# Reviewing a minibinder for a Microbacteriaceae phosphohistidine phosphatase

The target is a phosphohistidine phosphatase from Microbacteriaceae, possibly a single domain of it.

Target sequence: MKTLFLVRHAKSDWGDPGLADHDRPLDARGQRDAPAMGLRLAERHVRPDVILTSTALRARTTAAAIAGALGLDGLVVEKRSLYGASSRGILSVAAGLPSEAESAMLVGHNPGMSEAVSELCGEWLELPTCAVAELVLDVGDWAEVVEGTGELARLSVPGDR

Starting binder sequence: QQSIDEIFRDLMRAYAAGDDEAAFWLFERLGDALDDADSEEEREKIAAYTLAARRELRRRQQQ

Here is the predicted structure of the unmutated complex.
Amino acid sequence: MKTLFLVRHAKSDWGDPGLADHDRPLDARGQRDAPAMGLRLAERHVRPDVILTSTALRARTTAAAIAGALGLDGLVVEKRSLYGASSRGILSVAAGLPSEAESAMLVGHNPGMSEAVSELCGEWLELPTCAVAELVLDVGDWAEVVEGTGELARLSVPGDR
Amino acid sequence: QQSIDEIFRDLMRAYAAGDDEAAFWLFERLGDALDDADSEEEREKIAAYTLAARRELRRRQQQ
């Protein structure tokens, strides 16, 4: 059994039209939401064995804030193939995870992240920014991950509550 | 300044043209607008556009 956390990056800034998409930063809300989400995950004792992130600045910043709150700063690895990845691409990254990892976190983008969560658990879901979907996968190894092998254990979203 | 209606229209055009880069950018813009929505009416409208866009993406992926 494996645990997969699929994360959509936190809210990004659209204020500078001269920036390439890859370089758009988090906005002020995203800068608050990402570390707050990390603290909520820490309170639940979430400790991924591997943290992979899209190379986009907004994804890297989200991953770093979450990892920092978890005390796992050194585990963040950039994965270019997560930038703009389709659901198939996201599942392919998961399938390549090391066998000894019992849990992993992938930080990326919609629509691919929402599609991947939906396909794994068989429910139609839309991830808002900074959402963390915790999926429990009924597999013995990451290479076995396919559509329908997961159950959504928890969906964490930022909010005012 | 691009309205939500214009963003959705341009996204559907990007899917039809096979312009994956534009589609990715426009879908992200649509999702950011959903996060910024201040009223339930606006939120419902943007959510409906997001649903329609994901359905169209799935349809294209089956070709």
């Amino acid at each position: 059994m494996k645990t997969l956390f699929l994360v959509r990056h936190a809210k990004s800034d659209w204020g500078d039209p001269g920036l390439a998409d890859h370089d758009r930063p988090l906005d002020a809300r995203g800068q608050r939401d990402a570390p707050a989400m990390g603290l909520r995950l820490a309170e639940r004792h979430v400790r991924p064995d591997v943290i992979l992130t899209s190379t986009a600045l907004r994804a890297r910043t989200t991953a770093a804030a979450i990892a920092g709150a978890l005390g796992l700063d050194g585990l963040v690895v950039e994965k270019r193939s997560l930038y703009g990845a389709s659901s198939r691409g996201i599942l392919s990254v998961a399938a390549g995870l090391p066998s000894e990892a019992e849990s992993a976190m992938l930080v990326g983008h919609n629509p691919g992240m929402s599609e991947a969560v939906s396909e794994l658990c068989g429910e139609w879901l839309e991830l808002p920014t900074c959402a963390v979907a915790e999926l429990v996968l009924d597999v013995g190894d990451w290479a076995e991950v396919v559509e329908g092998t997961g159950e959504l254990a928890r969906l964490s979203v930022p909010g005012d509550r | 300044q691009q309205s939500i209606d214009e963003i959705f229209r341009d996204l559907m055009r990007a899917y039809a043209a096979g312009d994956d880069e534009a589609a990715f950018w426009l879908f992200e813009r649509l999702g950011d607008a959903l996060d910024d929505a201040d009223s339930e009416e606006e939120r419902e409208k943007i959510a409906a556009y997001t649903l329609a866009a994901r359905r169209e993406l799935r349809r294209r992926q089956q070709q």

The structures and effects on binding described here are presumably sensible estimates, but all were computed and none was measured.

## Helix 3 and the surface around target W14

The first candidate, I4→P/T50→L, was predicted to leave binding about unchanged. Position 4, in the binder's helix 1, made no lasting contact with the target as either residue. In helix 3, T50 had rested against target E126, which leucine only grazed. Neither replacement was kept.

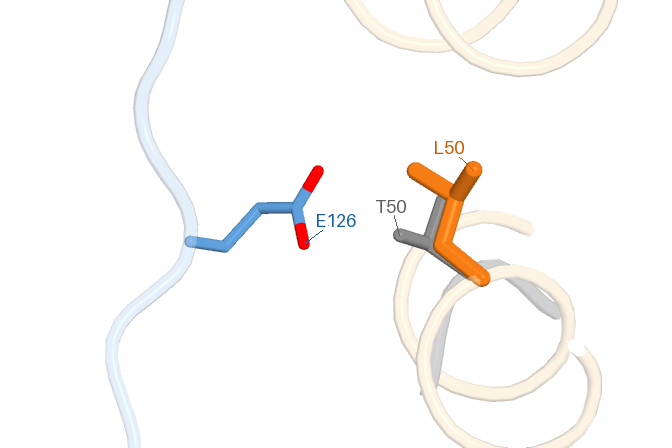
T50→L beside target E126, with the old side chain in gray, the new one in orange and target residues in blue. Each close-up shows one of several predicted models, with close polar atoms joined by dashes; the description keeps to bonds found in a majority of the models.

W25→I, in helix 2, was predicted to improve binding and became the best design so far. Isoleucine lay against target W14 and D21, just as tryptophan had, so a much smaller hydrophobic side chain could cover the same partners. Elsewhere, binder R58 gained a salt bridge with target E119. The local contacts did not explain the improvement.

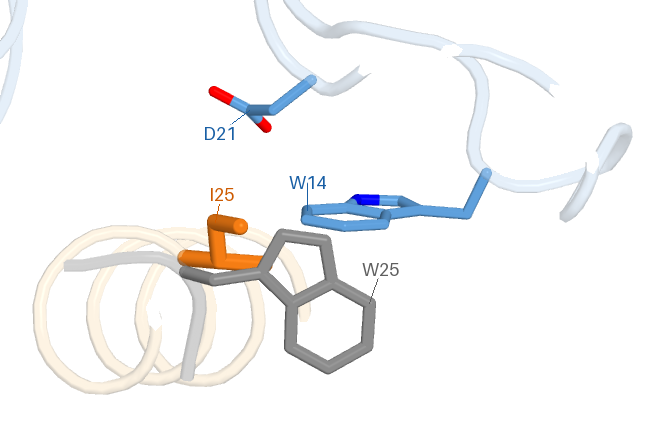
W25→I with target W14 and D21.

With R29→H, the modelled interface was about as good as before. Histidine leaned on target W14 as the binder's arginine had, and binder E28 added a contact with target H109. Either side chain can offer a flat face to an indole ring, which may explain the tolerance. R29 stayed.

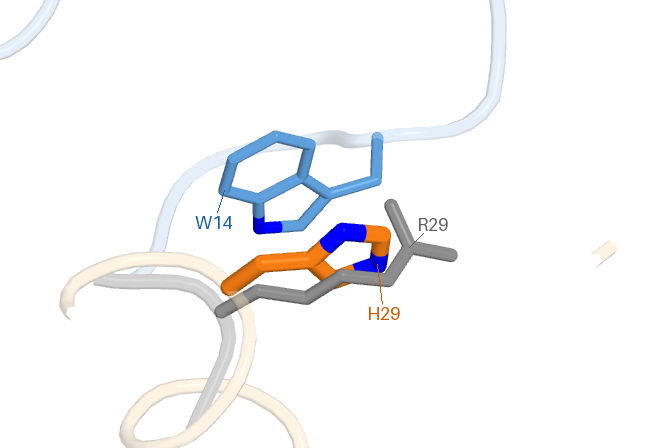
R29→H next to target W14.

D35→F was predicted to impair binding. This helix 2 aspartate had touched target K11 and T129, with hydrogen bonds to T129 and, through the backbone, to target R29. Phenylalanine touched the same residues but lost the hydrogen bonds. Binder D36 also lost its salt bridge with target K11, while binder T50 and L51 came away from target E126 and W124. A bulky ring in these polar surroundings probably shifted the binder's seating.

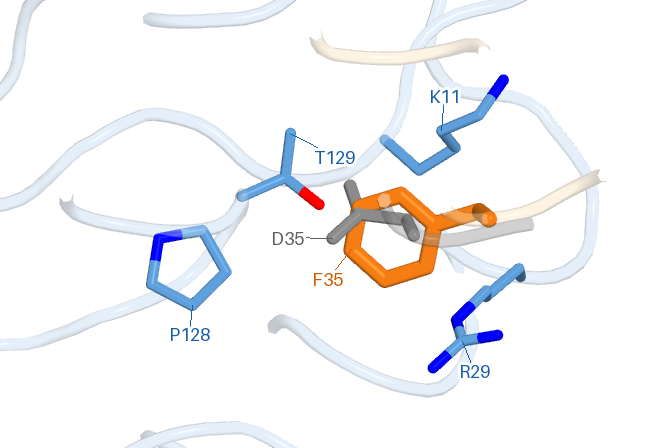
D35→F among target K11, R29, P128 and T129.

I25→Y made no appreciable difference to predicted binding, and isoleucine was retained. Tyrosine kept the contact with target W14 but not with D21, and binder D32 switched its salt bridge from target R8 to K11. Since tyrosine matched isoleucine, aromatic character alone was unlikely to have been the drawback of the original tryptophan.

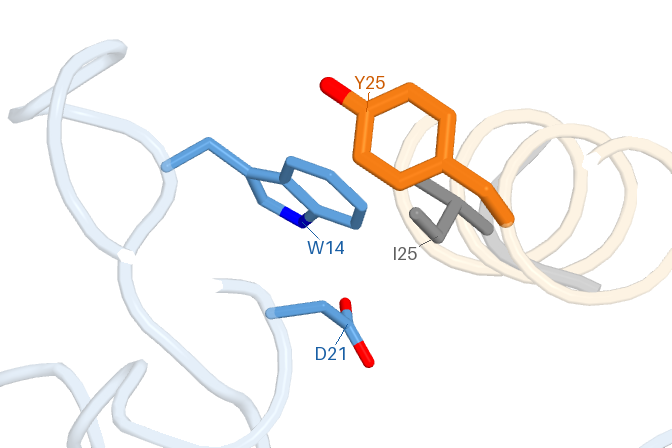
I25→Y with target W14 and D21.

## The loops around target H109 and the neighbouring helix 3 contacts

The modelled interface deteriorated sharply with F24→Y. In helix 2, F24 had nestled against the target loop residues Y83, G84 and H109. Tyrosine kept those contacts and added hydrogen bonds to target R58 and H109, while binder R54 lost its hydrogen bond to the backbone of target S114. The site may have had too little room for the hydroxyl, or the new bonds may not have repaid the cost of removing it from water.

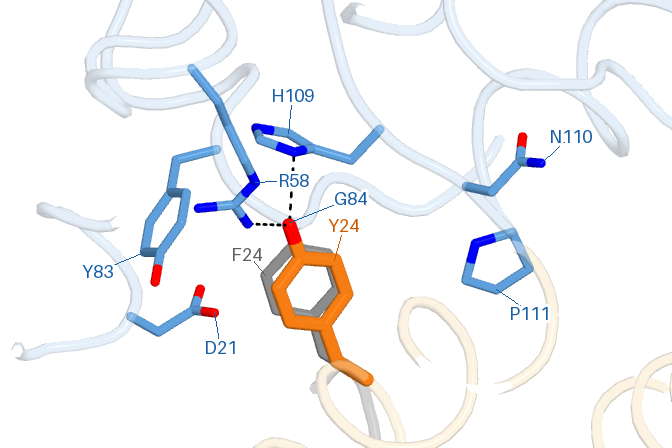
F24→Y amid target R58, Y83, G84 and H109.

E28→M/L57→N was predicted to impair binding severely. The binder could no longer be placed reliably, so its new contacts were unknown. Previously, E28 in helix 2 had formed salt bridges with target R24 and R58, hydrogen-bonded to H9 and touched W14, while L57 in helix 3 had covered target P111. Methionine cannot pair with arginines as a carboxylate does, and asparagine is a poor substitute for a hydrophobic contact, so either replacement could have contributed.

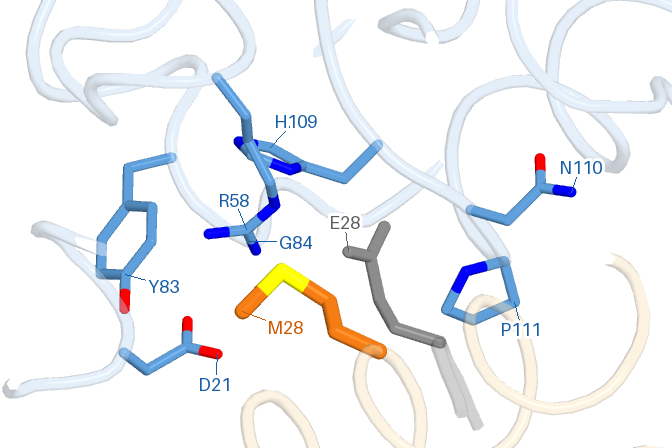
E28→M near target D21, R58, H109 and N110.

F24→I also brought a large deterioration in the modelled interface. Isoleucine reached only target G84, giving up Y83 and H109, and binder D35 lost its contacts with target K11 and R29. Hydrophobicity alone appeared insufficient here, as a short, branched side chain could not span the surface that the phenyl ring had covered.

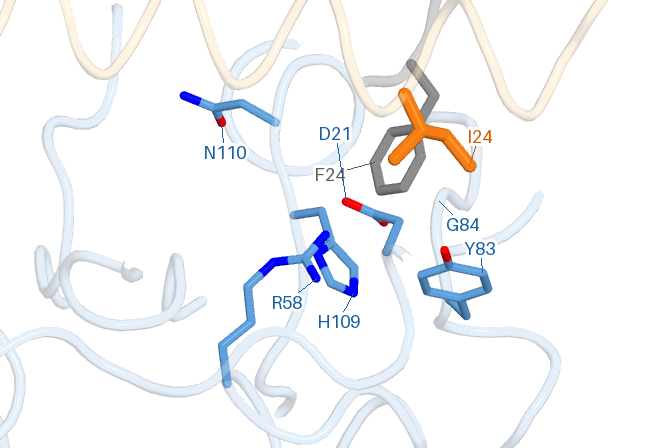
F24→I beside target Y83, G84 and H109.

Predicted binding fell steeply with R29→D/R54→K, and no dependable arrangement of the complex emerged. Binder R29 had lain against target W14. In helix 3, R54 had formed salt bridges with target E115 and E126, hydrogen-bonded to S118 and the backbones of S114 and L125, and rested against W124. Lysine keeps the charge but lacks arginine's flat, branched set of hydrogen-bond donors, while aspartate offers an indole little surface. The two effects could not be separated.

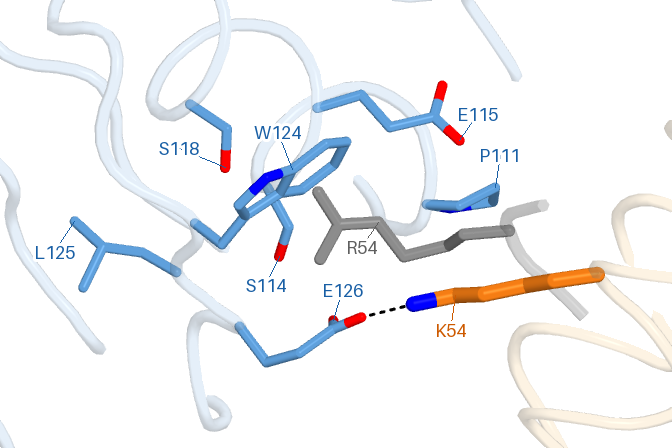
R54→K with target S114, E115, S118, W124, L125 and E126.

F24→Q was predicted to impair binding greatly. Like isoleucine, glutamine touched only target G84. Binder R54 also lost its contacts with target S114 and its hydrogen bond to S118. A flexible amide seemed unable to stand in for the ring, and the disturbance extended to the neighbouring helix.

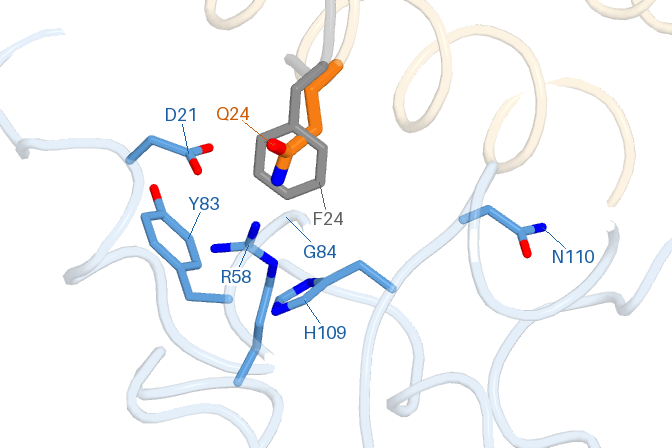
Q→ replacement of F24 (F24→Q) beside target Y83, G84 and H109.

Q61→Y, near the end of helix 3, left the modelled interface roughly level with the best design so far and was not adopted. Glutamine had only brushed target S86, and tyrosine found no consistent partner. Binder R58 traded its salt bridge with target E119 for contacts with E115 and W124, suggesting that this salt bridge was dispensable.

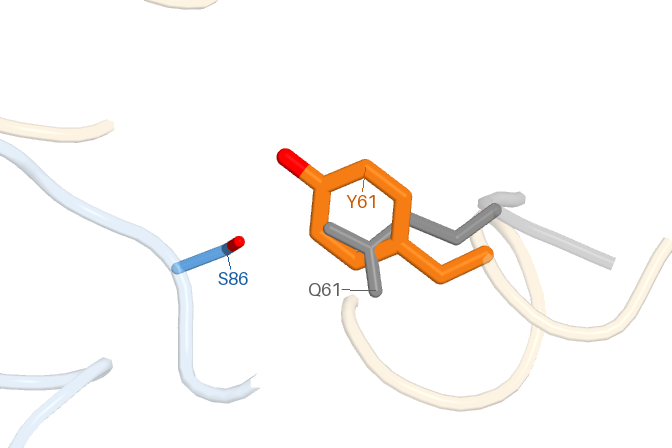
Q61→Y near target S86.

With F24→K, the modelled interface deteriorated badly. Lysine hydrogen-bonded to the backbone of target G84 but lost the ring's close fit against Y83, G84 and H109. Binder T50 and L51 parted from target E126 and W124, and binder R54 lost its hydrogen bond to the S114 backbone. Beyond the poor fit, a positive charge near target R58 may have been unfavorable.

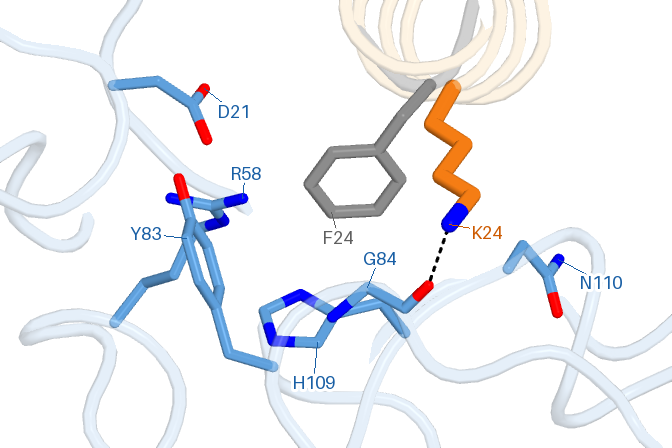
F24→K near target R58, Y83, G84 and H109.

## The patches at target W124 and W14

A47→H/R54→H was predicted to improve binding, and both replacements were carried into the new best design so far. Position 47 in helix 3 had no persistent target contact before or after. H54 gave up arginine's salt bridges and its hydrogen bonds to target S114, S118 and L125. Instead it hydrogen-bonded to target E115 and E126 and fitted against P111, E115 and W124. A compact ring with polar nitrogens plausibly suited this mixed acidic and hydrophobic patch, although neither replacement was tested alone.

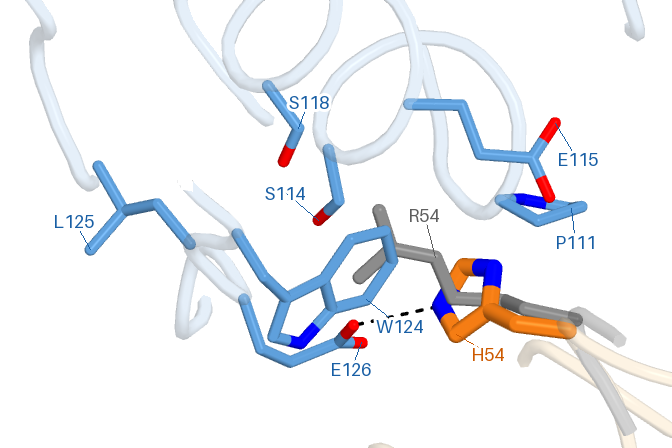
R54→H among target P111, E115, W124 and E126.

The modelled interface deteriorated with R29→V/R58→N. Valine still touched target W14, and position 58 in helix 3 remained in only faint contact with target E115, so the contacts offered no clear explanation. Both new residues favor helices less than arginine does, and both remove positive charge, but those were only possible causes.

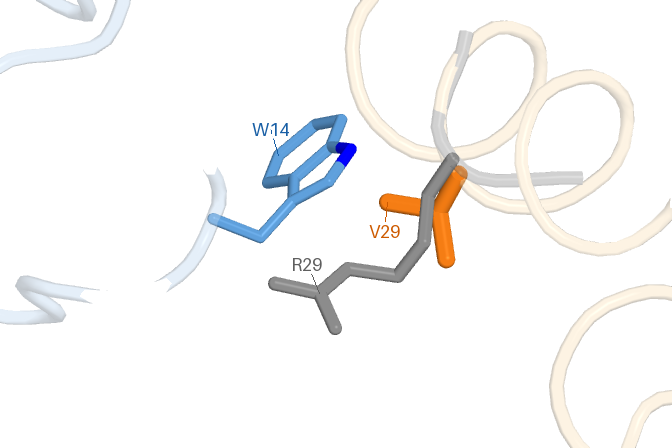
R29→V next to target W14.

## The middle of helix 2

E28→L was predicted to impair binding drastically, leaving the binder's position on the target uncertain. Glutamate had been uncomfortably close to the like charge of target D21, but it had also paired with target R24 and R58, hydrogen-bonded to H9 and touched W14. This single replacement showed that position 28 mattered in its own right. The polar partners apparently outweighed any repulsion, and leucine could satisfy none of them.

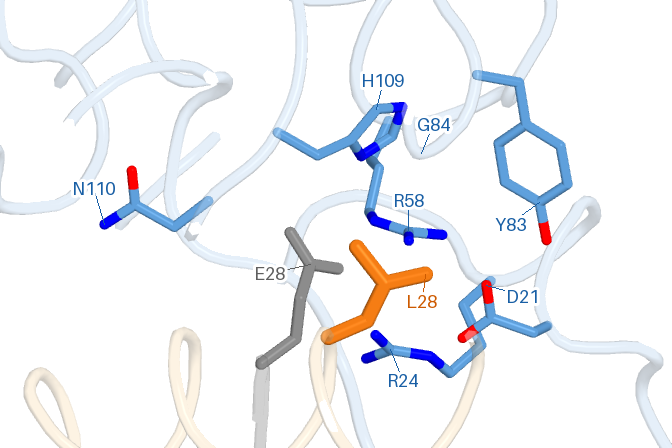
E28→L near target D21, R24, R58 and H109.

F27→W/L51→K caused a major deterioration of the modelled interface. Tryptophan met target N110 and P111 as phenylalanine had, whereas lysine scarcely reached target W124, against which leucine had been seated. Binder E28 was no longer close to target D21. The weaker hydrophobic contact at position 51, crowding by the larger ring at position 27, or both could have been responsible.

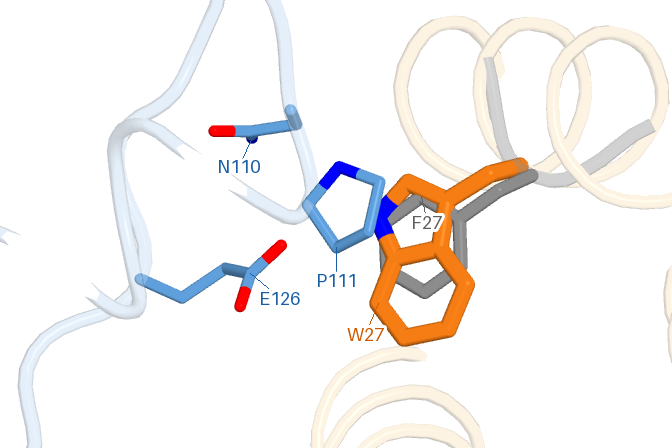
F27→W with target N110, P111 and E126.

For F24→W, predicted binding dropped a long way. The indole still lay against target Y83, G84 and H109, but other contacts rearranged. Binder E28 left target W14 and D21 and touched N110, while binder D35 and L57 gained contacts with target R29 and E115, respectively. Together with the tyrosine result, this suggested a site with little room for anything larger than phenylalanine.

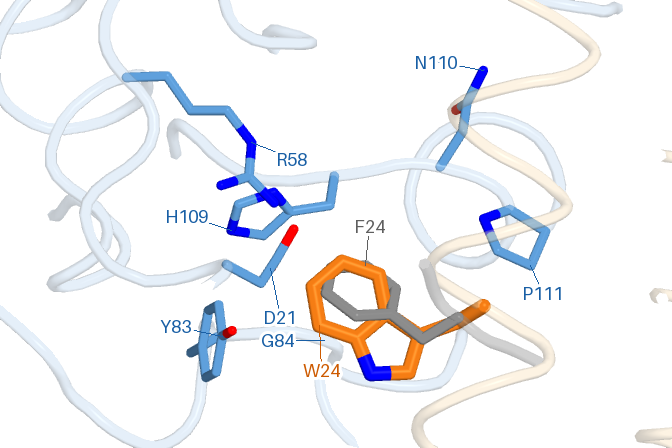
F24→W amid target Y83, G84, H109 and N110.

E28→S/L57→V was predicted to impair binding. Serine kept the contact with target W14 but lost the hydrogen bond to H9 and the salt bridges with R24 and R58. Valine touched target E115 in place of P111. New contacts, between binder D32 and target W14 and between binder Q61 and target R88, did not compensate. The decline was milder than with leucine at position 28, perhaps because a small polar group intruded less on the charged site, though the accompanying replacement clouded that comparison.

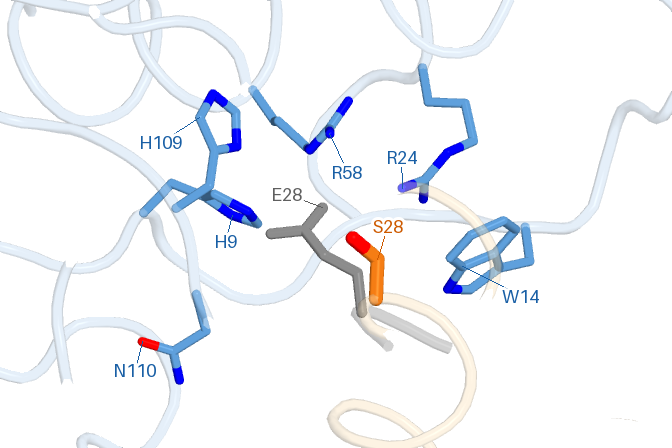
E28→S with target H9, W14, R24 and R58.

With F27→L, the modelled interface deteriorated substantially. Leucine stayed against target P111 but no longer reached N110. An aromatic face can lie against both a proline ring and an amide, and the smaller aliphatic side chain probably covered too little of that surface.

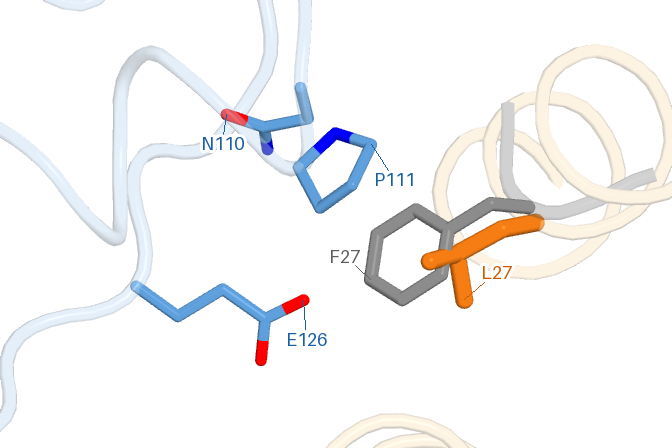
F27→L with target N110, P111 and E126.

## The resulting complex

The best design overall carried W25→I/A47→H/R54→H. It was predicted to bind far better than the starting design, and its interface was modelled with confidence.

Final binder sequence: QQSIDEIFRDLMRAYAAGDDEAAFILFERLGDALDDADSEEEREKIHAYTLAAHRELRRRQQQ

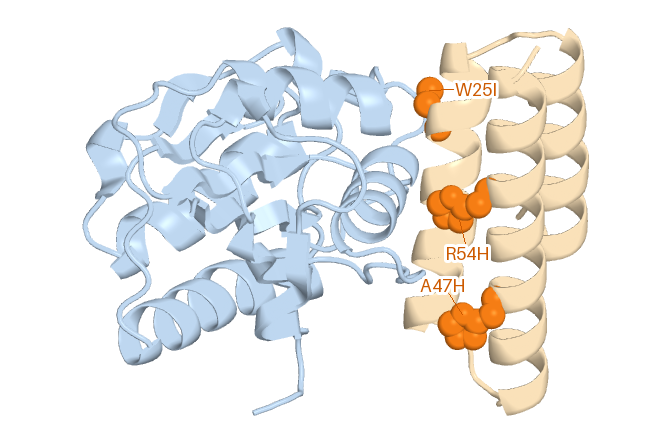
The whole final complex, with the target in pale blue, the binder in pale orange and side chains that differ from the start as orange spheres.

## What this target wants from a binder

The predictions favored an interface centred on F24, F27 and E28 in the binder's helix 2. Position 24 called for phenylalanine against target Y83, G84 and H109, since larger aromatic, aliphatic, polar and positively charged alternatives all fared much worse. Position 27 favored a phenyl ring across target N110 and P111. Position 28 favored glutamate, which could reach target R24, R58 and H9.

Around target W14, the predictions allowed more freedom. Isoleucine or tyrosine served at binder position 25, and arginine or histidine at position 29. In the final model, binder D32 hydrogen-bonded to target W14 and paired with R8. Position 35, beside target K11, favored aspartate over a bulky hydrophobic ring.

In helix 3, the favored design placed H54, introduced together with H47, between target E115 and E126 and against P111 and W124. Binder L51 and L57 covered target W124 and P111. Both leucines seemed worth keeping, although they were only ever replaced alongside other residues. Positions 4, 50 and 61 tolerated the replacements tried without predicted benefit.

The predictions argued most strongly against altering the ring at position 24, trading the ring at 27 for leucine, or putting a hydrophobic residue at 28. They also gave no reason to chase extra hydrogen bonds at the expense of fit.